The target was a bacterial SET domain-containing protein.

Target sequence: MLLCKTILEKSPIHGIGVFAACDIPKGTVIWEFTDGFDQEISAGLIEGLPAPARDCILKYAYRKPDSDLYVHCADDTRFFNHSENPTITSTSVDGPDIAACDIRAGEELTIDYRSYDADWERKLRSF

Starting minibinder sequence: GLRIKYTSKLEEVPPDIGALELEVRADPEKEELLSSEEYDEFMRLVDELKPEIRRELEEEGFEVLSIRRIPREDENGQPYVILKVWIRPRQ

A model of the two together, with the target as the first chain:
């Protein structure tokens, strides 16, 4: 679940991006997986879904490294764009995401997909 | 009832961030698998531990960044939970 105020806007990086609505100090927890809000979904369950639902999940959910579990974020977190110089860093598998630097209101929140998503290569190429 | 076994496990994470693991089990006297209703009650009781764990660690001078519930099963198919807790020293 997102723990800070954000807005969605057109991104110079790609499509829709997530932007800070307030100043965020370095080290602030930006996102954590929240039971009952976010979902962990098995690959087997996804394969059994109707094609439209499956395609939607595979577009937005990330796949945990060394796992057949997908994480489907329930909020605007799903729109985070990729950057090799991200404003957000992942701490570890299953861990929270934190501000990698001081972030000013109006700056885009970005994350390095390679740090958390086993499907990062597919997602970056399919844009 | 819950039975809690504390296991301290340091993982390498970004500087100043540590992780702790707590093993939480339902009543150890029960040899049968939990019903779906008993499992839901167990998970509710586990979630009620999170604010208590946060309070205790904060009193010890840590900032609690996140607490994650990780469902597990033992070799007999008995359910348990690992509560993984990310912390750093309070500034």
């Amino acid at each position: 679940m997102l723990l800070c105020k954000t807005i969605l806007e057109k991104s110079p990086i790609h499509g829709i991006g997530v932007f800070a609505a307030c100043d965020i100090p370095k080290g602030t927890v930006i996102w954590e997986f929240t039971d009952g809000f976010d979902q962990e979904i098995s690959a087997g369950l996804i394969e059994g879904l109707p094609a439209p639902a499956r395609d939607c999940i595979l577009k937005y959910a990330y796949r945990k490294p060394d796992s057949d579990l997908y994480v489907h974020c329930a909020d605007d977190t799903r729109f985070f764009n990729h950057s090799e110089n991200p404003t957000i860093t992942s701490t570890s598998v299953d861990g929270p995401d934190i501000a990698a630097c001081d972030i000013r209101a109006g700056e885009e929140l970005t994350i390095d997909y390679r740090s958390y998503d086993a499907d990062w290569e597919r997602k970056l190429r399919s844009f | 009832g819950l039975r809690i076994k504390y296991t301290s496990k340091l993982e390498e994470v970004p500087p100043d961030i540590g992780a702790l693991e707590l093993e939480v089990r339902a009543d150890p006297e029960k040899e049968e698998l939990l019903s779906s209703e008993e499992y839901d009650e167990f998970m509710r009781l586990v979630d009620e531990l999170k604010p208590e764990i946060r309070r205790e660690l904060e009193e010890e001078g840590f900032e609690v960044l996140s607490i994650r519930r990780i469902p597990r099963e033992d070799e007999n198919g008995q359910p348990y939970v690992i509560l993984k807790v990310w912390i750093r020293p309070r500034q």

All structures and all effects of sequence changes were computational predictions, not measurements.

In the first step, once P14→T, S66→V and R88→K were made, the binder was predicted to grip the target far more loosely than the starting design, which remained the parent. In that parent, binder P14 lay against target T91, S66 hydrogen-bonded to target E32 and touched target P96, and R88 hydrogen-bonded to the backbone of target G27. Valine lacks the hydroxyl of serine, but the variant could not be placed reliably, and no single substitution could be blamed.

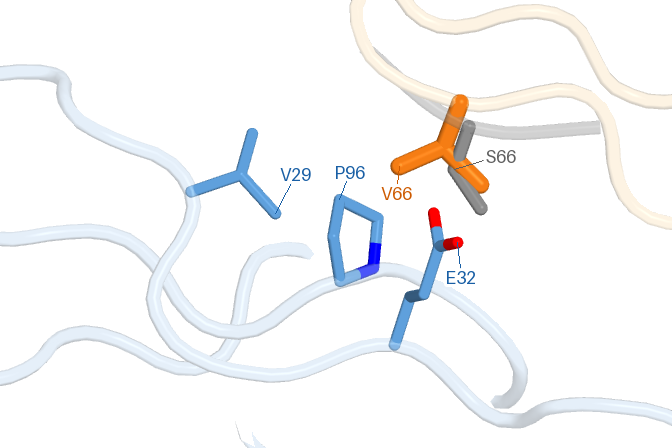
Binder S66→V, with the old side chain in gray, the new one in orange, and target V29, E32 and P96 in blue. Each close-up shows one of several predicted models, with close polar atoms joined by dashes; the text goes by what most predictions agree on, which may be fewer bonds.

R68→E with R88→I appeared to compromise predicted binding severely. From the binder's third strand, R68 had formed salt bridges with target E40 and D94 and rested against target F33. No dependable pose emerged for the variant. Glutamate would plausibly be repelled by those acidic residues, while the isoleucine side chain could not hydrogen-bond to target G27.

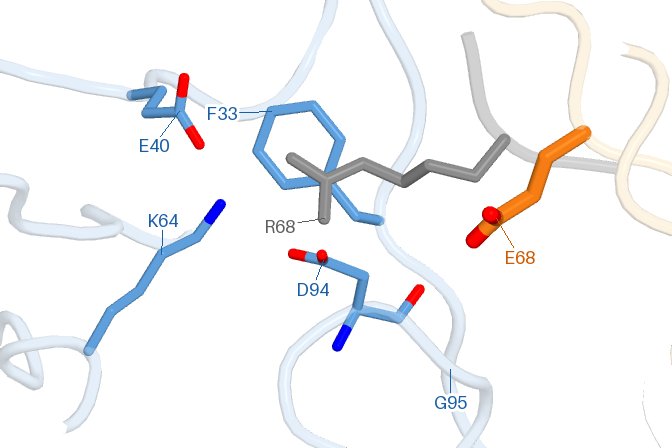
Binder R68→E with target F33, E40, K64 and D94.

The L20→A variant's modelled engagement with the target remained about steady, and the parent was kept. Neither side chain made a consistent target contact from this site in the binder's second strand. The pose nevertheless shifted, parting binder P14 from target T91 at no evident cost.

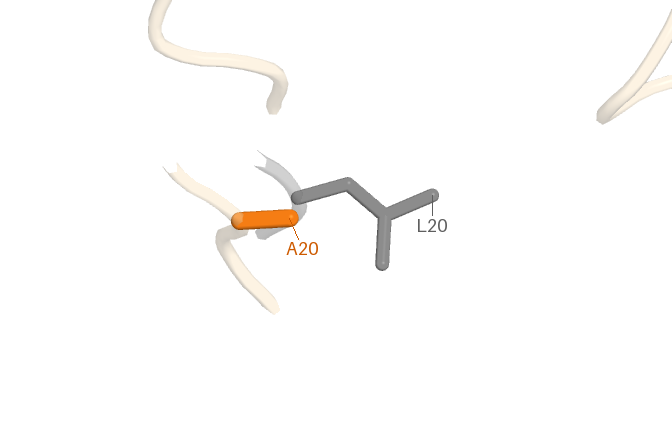
Binder L20→A, with no target residue near enough to draw.

With L65→D and R88→P on the binder, predicted affinity fell far below that of the parent. Binder L65, in the third strand, had made a hydrophobic contact with target V29, a poor partner for charged aspartate. Proline would forfeit the hydrogen bond to target G27 and might distort the binder's fourth strand. Both explanations were tentative, since the variant's placement was uncertain.

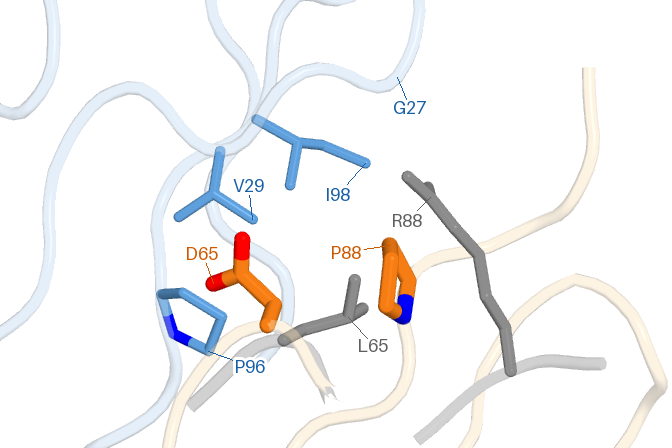
Binder L65→D and R88→P overlaid on the parent's pose, with target G27, V29, P96 and I98.

Once L65→M, R68→L and R69→E were introduced, the binder was expected to hold the target much less firmly. Leucine could not preserve the salt bridges of binder R68, and glutamate at position 69 would bring negative charge near target D35, which R69 had only grazed. Either might explain why the variant found no well-defined pose, and the effect of the methionine could not be separated.

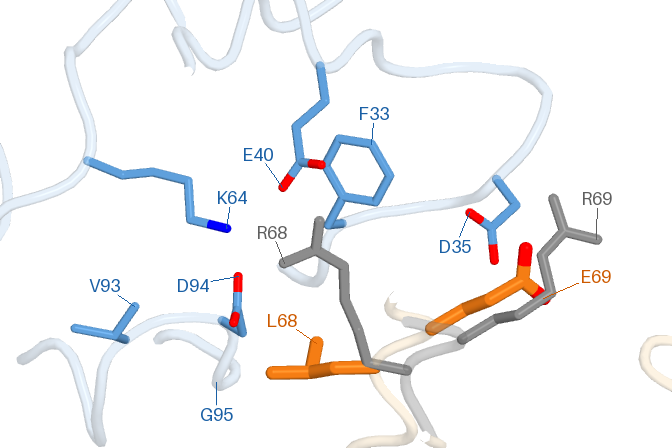
Binder R68→L and R69→E overlaid on the parent's pose, with target F33, D35, E40 and D94.

I70→L with W86→F appeared to boost predicted binding, and this variant became the parent. In the binder's third strand, L70 settled against target D94, which isoleucine had scarcely reached. In the fourth, F86 kept the packing on target D94, G95 and P96 but gave up the tryptophan's hydrogen bond to target S92, so that bond was evidently dispensable. Leucine's different branching, the smaller ring, or both may have fitted this target loop better.

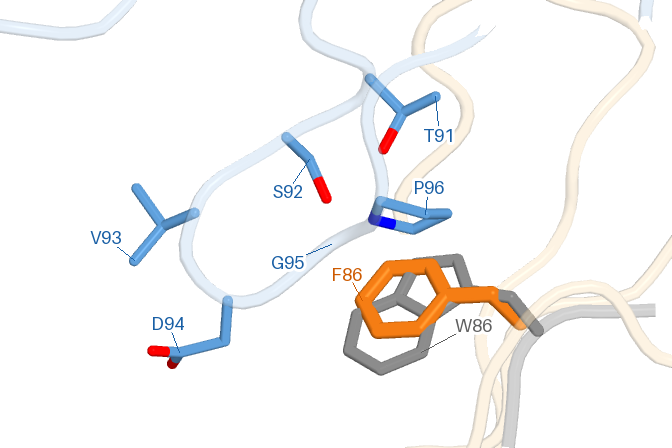
Binder W86→F with target S92, D94, G95 and P96.

The R69→K, R88→G variant's computed engagement with the target weakened, and it was set aside. In the current parent, binder R69 formed a salt bridge with target D35, whereas lysine only brushed that residue. Glycine at binder position 88 removed both the hydrogen bond and the packing with target G27. This step alone could not apportion the loss between the two sites.

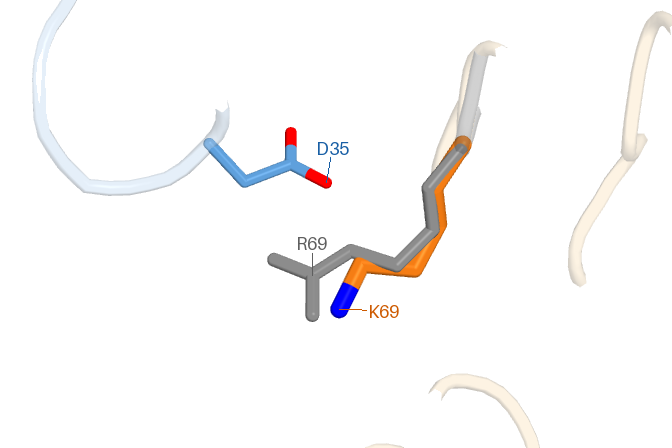
Binder R69→K with target D35.

With P14→M on the binder, predicted affinity increased, and the substitution was carried forward. Proline in the first strand had touched only target T91, while methionine reached target T89 and I98 as well. Its long, flexible side chain probably covered more of the nonpolar surface offered by the isoleucine and the threonine methyl groups. Binder V13 also gained contact with target S92, although K84 lost a salt bridge to target D94 and R88 stopped packing against target G27.

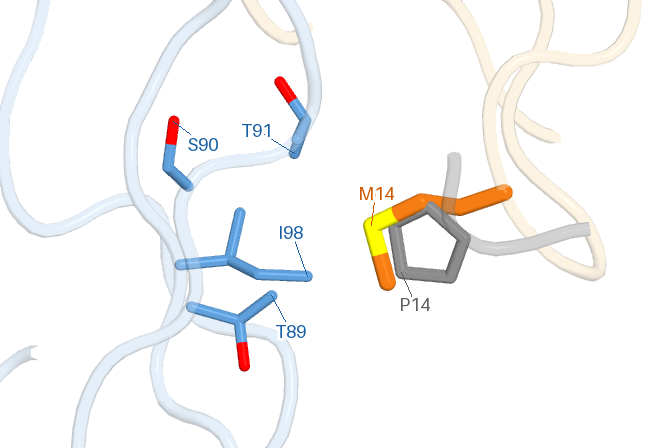
Binder P14→M with target T89, S90, T91 and I98.

Once R68→L and R88→N were made, the predicted grip was far looser than the parent's. Leucine removed the charge that had paired with target E40 and D94, and asparagine may have been too short to reach the backbone of target G27. The variant had no trustworthy pose in which to check either inference.

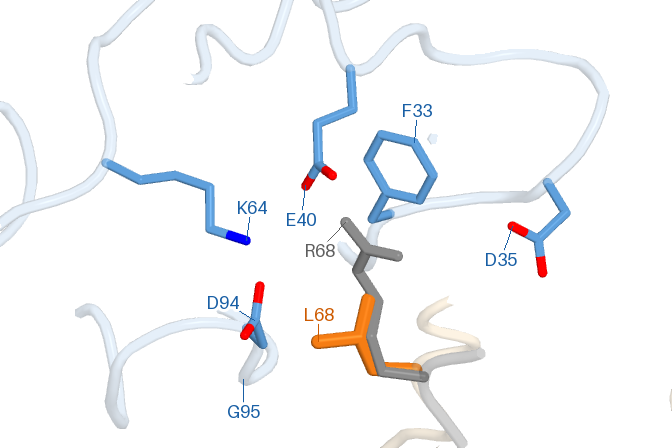
Binder R68→L overlaid on the parent's pose, with target F33, E40, K64 and D94.

P79→A appeared neutral for predicted binding and was not retained. This position in the binder's fourth strand had no persistent contact with the target as either proline or alanine, consistent with the lack of effect.

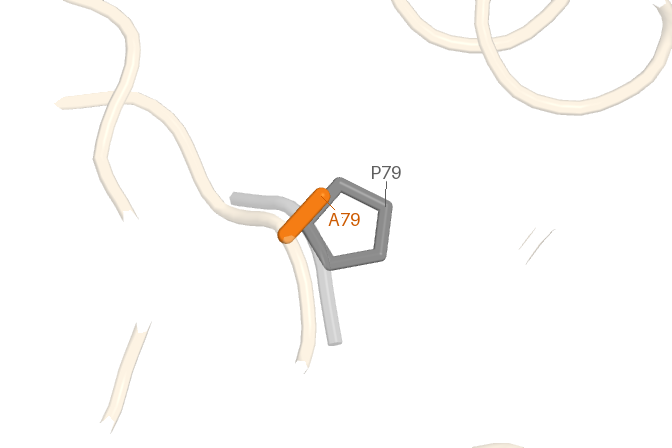
Binder P79→A, with no target residue within drawing range.

The M14→L, A26→P variant's modelled engagement held roughly level, leaving the parent in place. Binder L14 kept the contact with target T91 but not those with target T89 and I98, and position 26, in the second strand, made no steady contact before or after. The contacts did not explain why the narrower packing carried no clear penalty.

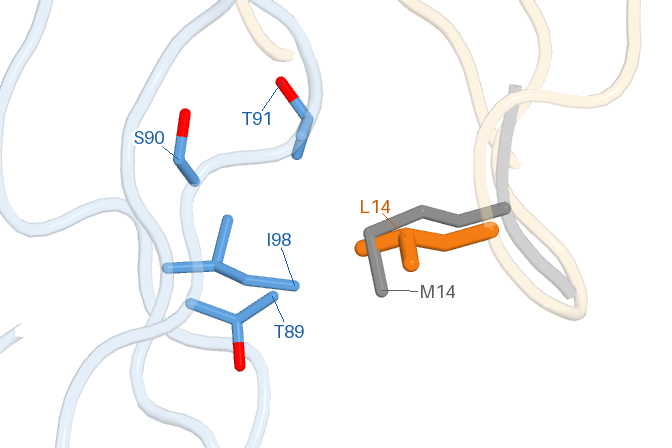
Binder M14→L with target T89, S90, T91 and I98.

With the reversions M14→P and F86→W on the binder, predicted affinity decreased relative to the parent. Proline touched target I98 but lost target T89 and T91, and binder V13 separated from target S92. Tryptophan recovered its hydrogen bond to target S92 while packing on the same loop residues as phenylalanine. Reduced packing around binder position 14 was a plausible cause, though the larger ring may have contributed.

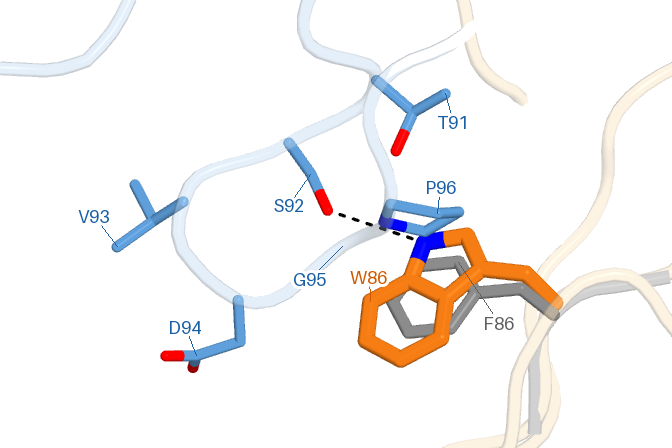
Binder F86→W with target S92, D94, G95 and P96.

Once V13→A, D16→G and P51→A were made, the binder was predicted to grip the target more tightly, and this design became the parent. Binder A13 only skimmed target T91 and S92, where valine had packed against the latter. Neither position 16, in a loop, nor position 51, in the helix, made steady target contact.

Elsewhere, binder R72 gained a salt bridge with target E40, while also nearing the like-charged target K64, and binder K84 came to rest against target D94. Target D35 lost both its salt bridge with binder K50 and its unfavorable proximity to binder D47. A small resettling of the interface may have produced the gain, which could not be assigned to any one substitution.

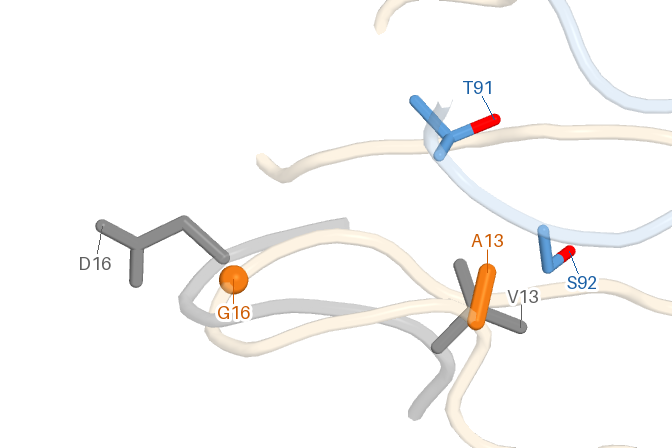
Binder V13→A and D16→G with target T91 and S92.

The L65→K variant's computed engagement with the target faded sharply. Lysine still lay against target V29 and added a hydrogen bond to the backbone of target G27, but binder R88 lost its own bond to that backbone. The lysine may have displaced the arginine while making a poorer hydrophobic partner for the valine. The new hydrogen bond thus brought no net benefit, and leucine stayed.

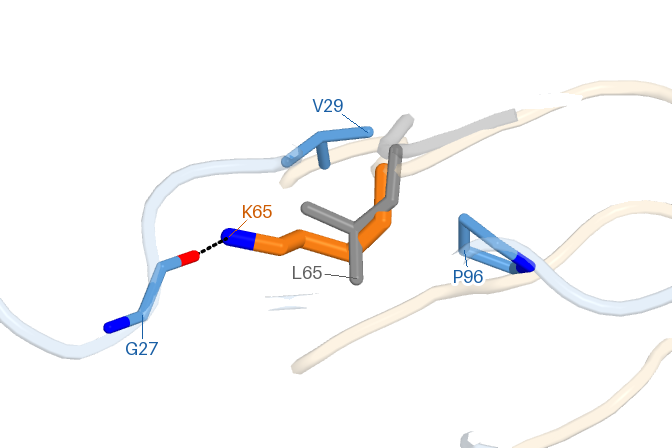
Binder L65→K with target G27, V29 and P96.

With R69→K alone on the binder, predicted affinity roughly matched that of the parent, which was kept. The salt bridge and packing with target D35 again gave way to a glancing contact, so this pairing seemed to contribute little. That suggested R88→G had caused the earlier loss when the two substitutions were combined, although the parent had since changed.

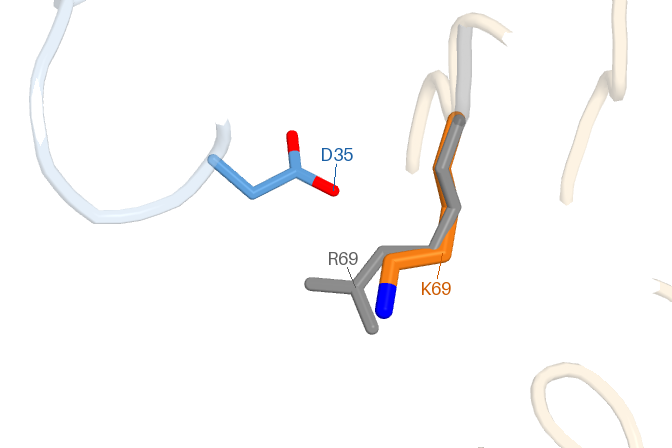
Binder R69→K beside target D35.

Once A13→S, K84→R and R88→K were introduced, the expected hold on the target was far weaker. Binder S13 gained a hydrogen bond to target S92. In the fourth strand, R84 kept the salt bridge to target D94, present again in this parent, but exchanged packing on that residue for a hydrogen bond to the backbone of target V93. Meanwhile, binder K88 hardly reached target G27, and M14 lost contact with target I98. These losses may have outweighed the new polar bonds, which must compete with water.

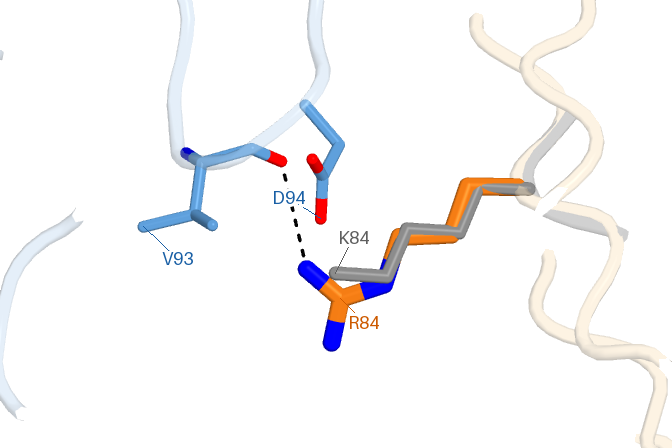
Binder K84→R with target V93 and D94.

Together, D47→N, L70→V and F86→W appeared to impair predicted binding greatly. Binder position 47, in the helix, had no stable target contact in either form. The shorter V70 lost the packing on target D94, as did binder K84, and binder R72 lost its salt bridge to target E40. Tryptophan again bonded to target S92 without rescuing the design. The result supported the pairing of L70 and F86 but did not show which mattered more.

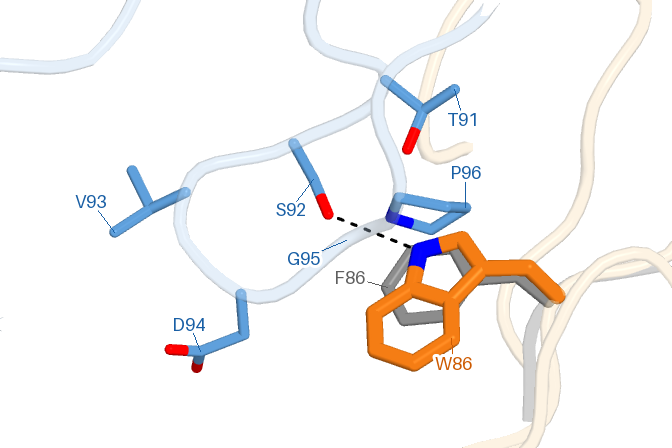
Binder F86→W beside target S92, V93, D94, G95 and P96.

The R68→M variant's modelled engagement with the target dropped steeply, and the parent stood. Methionine preserved packing on target F33 and D94 but could not form the salt bridges to target E40 and D94. Binder L70 moved from target D94 to target F33, binder P71 met target D35, and binder M14 lost target I98. As a lone substitution, this gave the clearest indication that position 68 needed its charge, despite the nearby target K64.

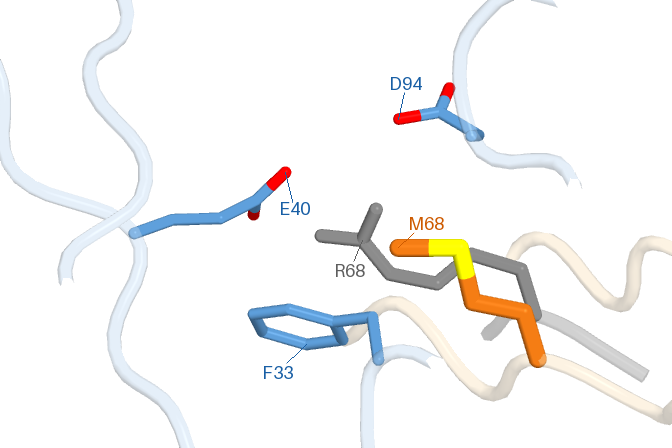
Binder R68→M with target F33, E40 and D94.

The best design overall carried V13→A, P14→M, D16→G, P51→A, I70→L and W86→F. It was predicted to bind far better than the starting design, with a confidently modelled interface.

Final sequence: GLRIKYTSKLEEAMPGIGALELEVRADPEKEELLSSEEYDEFMRLVDELKAEIRRELEEEGFEVLSIRRLPREDENGQPYVILKVFIRPRQ

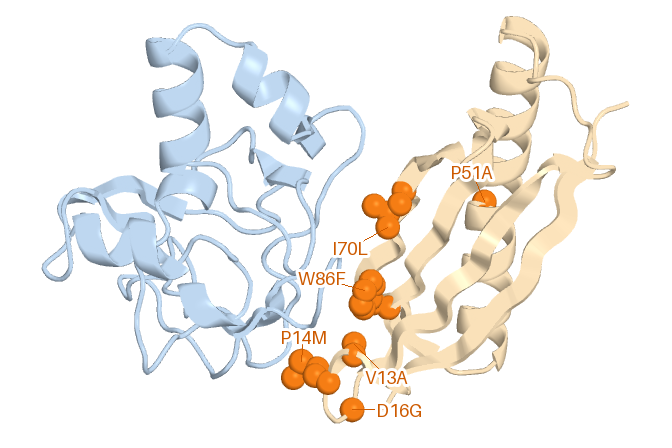
The final complex, with the target in pale blue, the binder in pale orange, and side chains that differ from the start as orange spheres.

Overall, the predictions favored a binder whose strands combined positive charge with close nonpolar packing. Arginine at binder position 68 paired with target E40 and D94, supported by binder R72 and K84, whereas the bridge from R69 to target D35 seemed expendable. Arginine was also favored at position 88, where it bonded to the backbone of target G27. Every variant that replaced it fared worse, although each carried other substitutions. Binder S66 supplied a hydrogen bond to target E32 but was never changed alone.

For packing, the predictions favored binder L70 and F86 together against the target loop from D94 to P96, and leucine at position 65 against target V29. At position 14 they favored methionine across target T89, T91 and I98, with leucine apparently tolerated. The changes to avoid were a neutral or acidic residue at binder position 68, a charged residue at 65, a shorter side chain at 88, and new hydrogen bonds gained at the expense of existing packing or of the bond from R88 to target G27.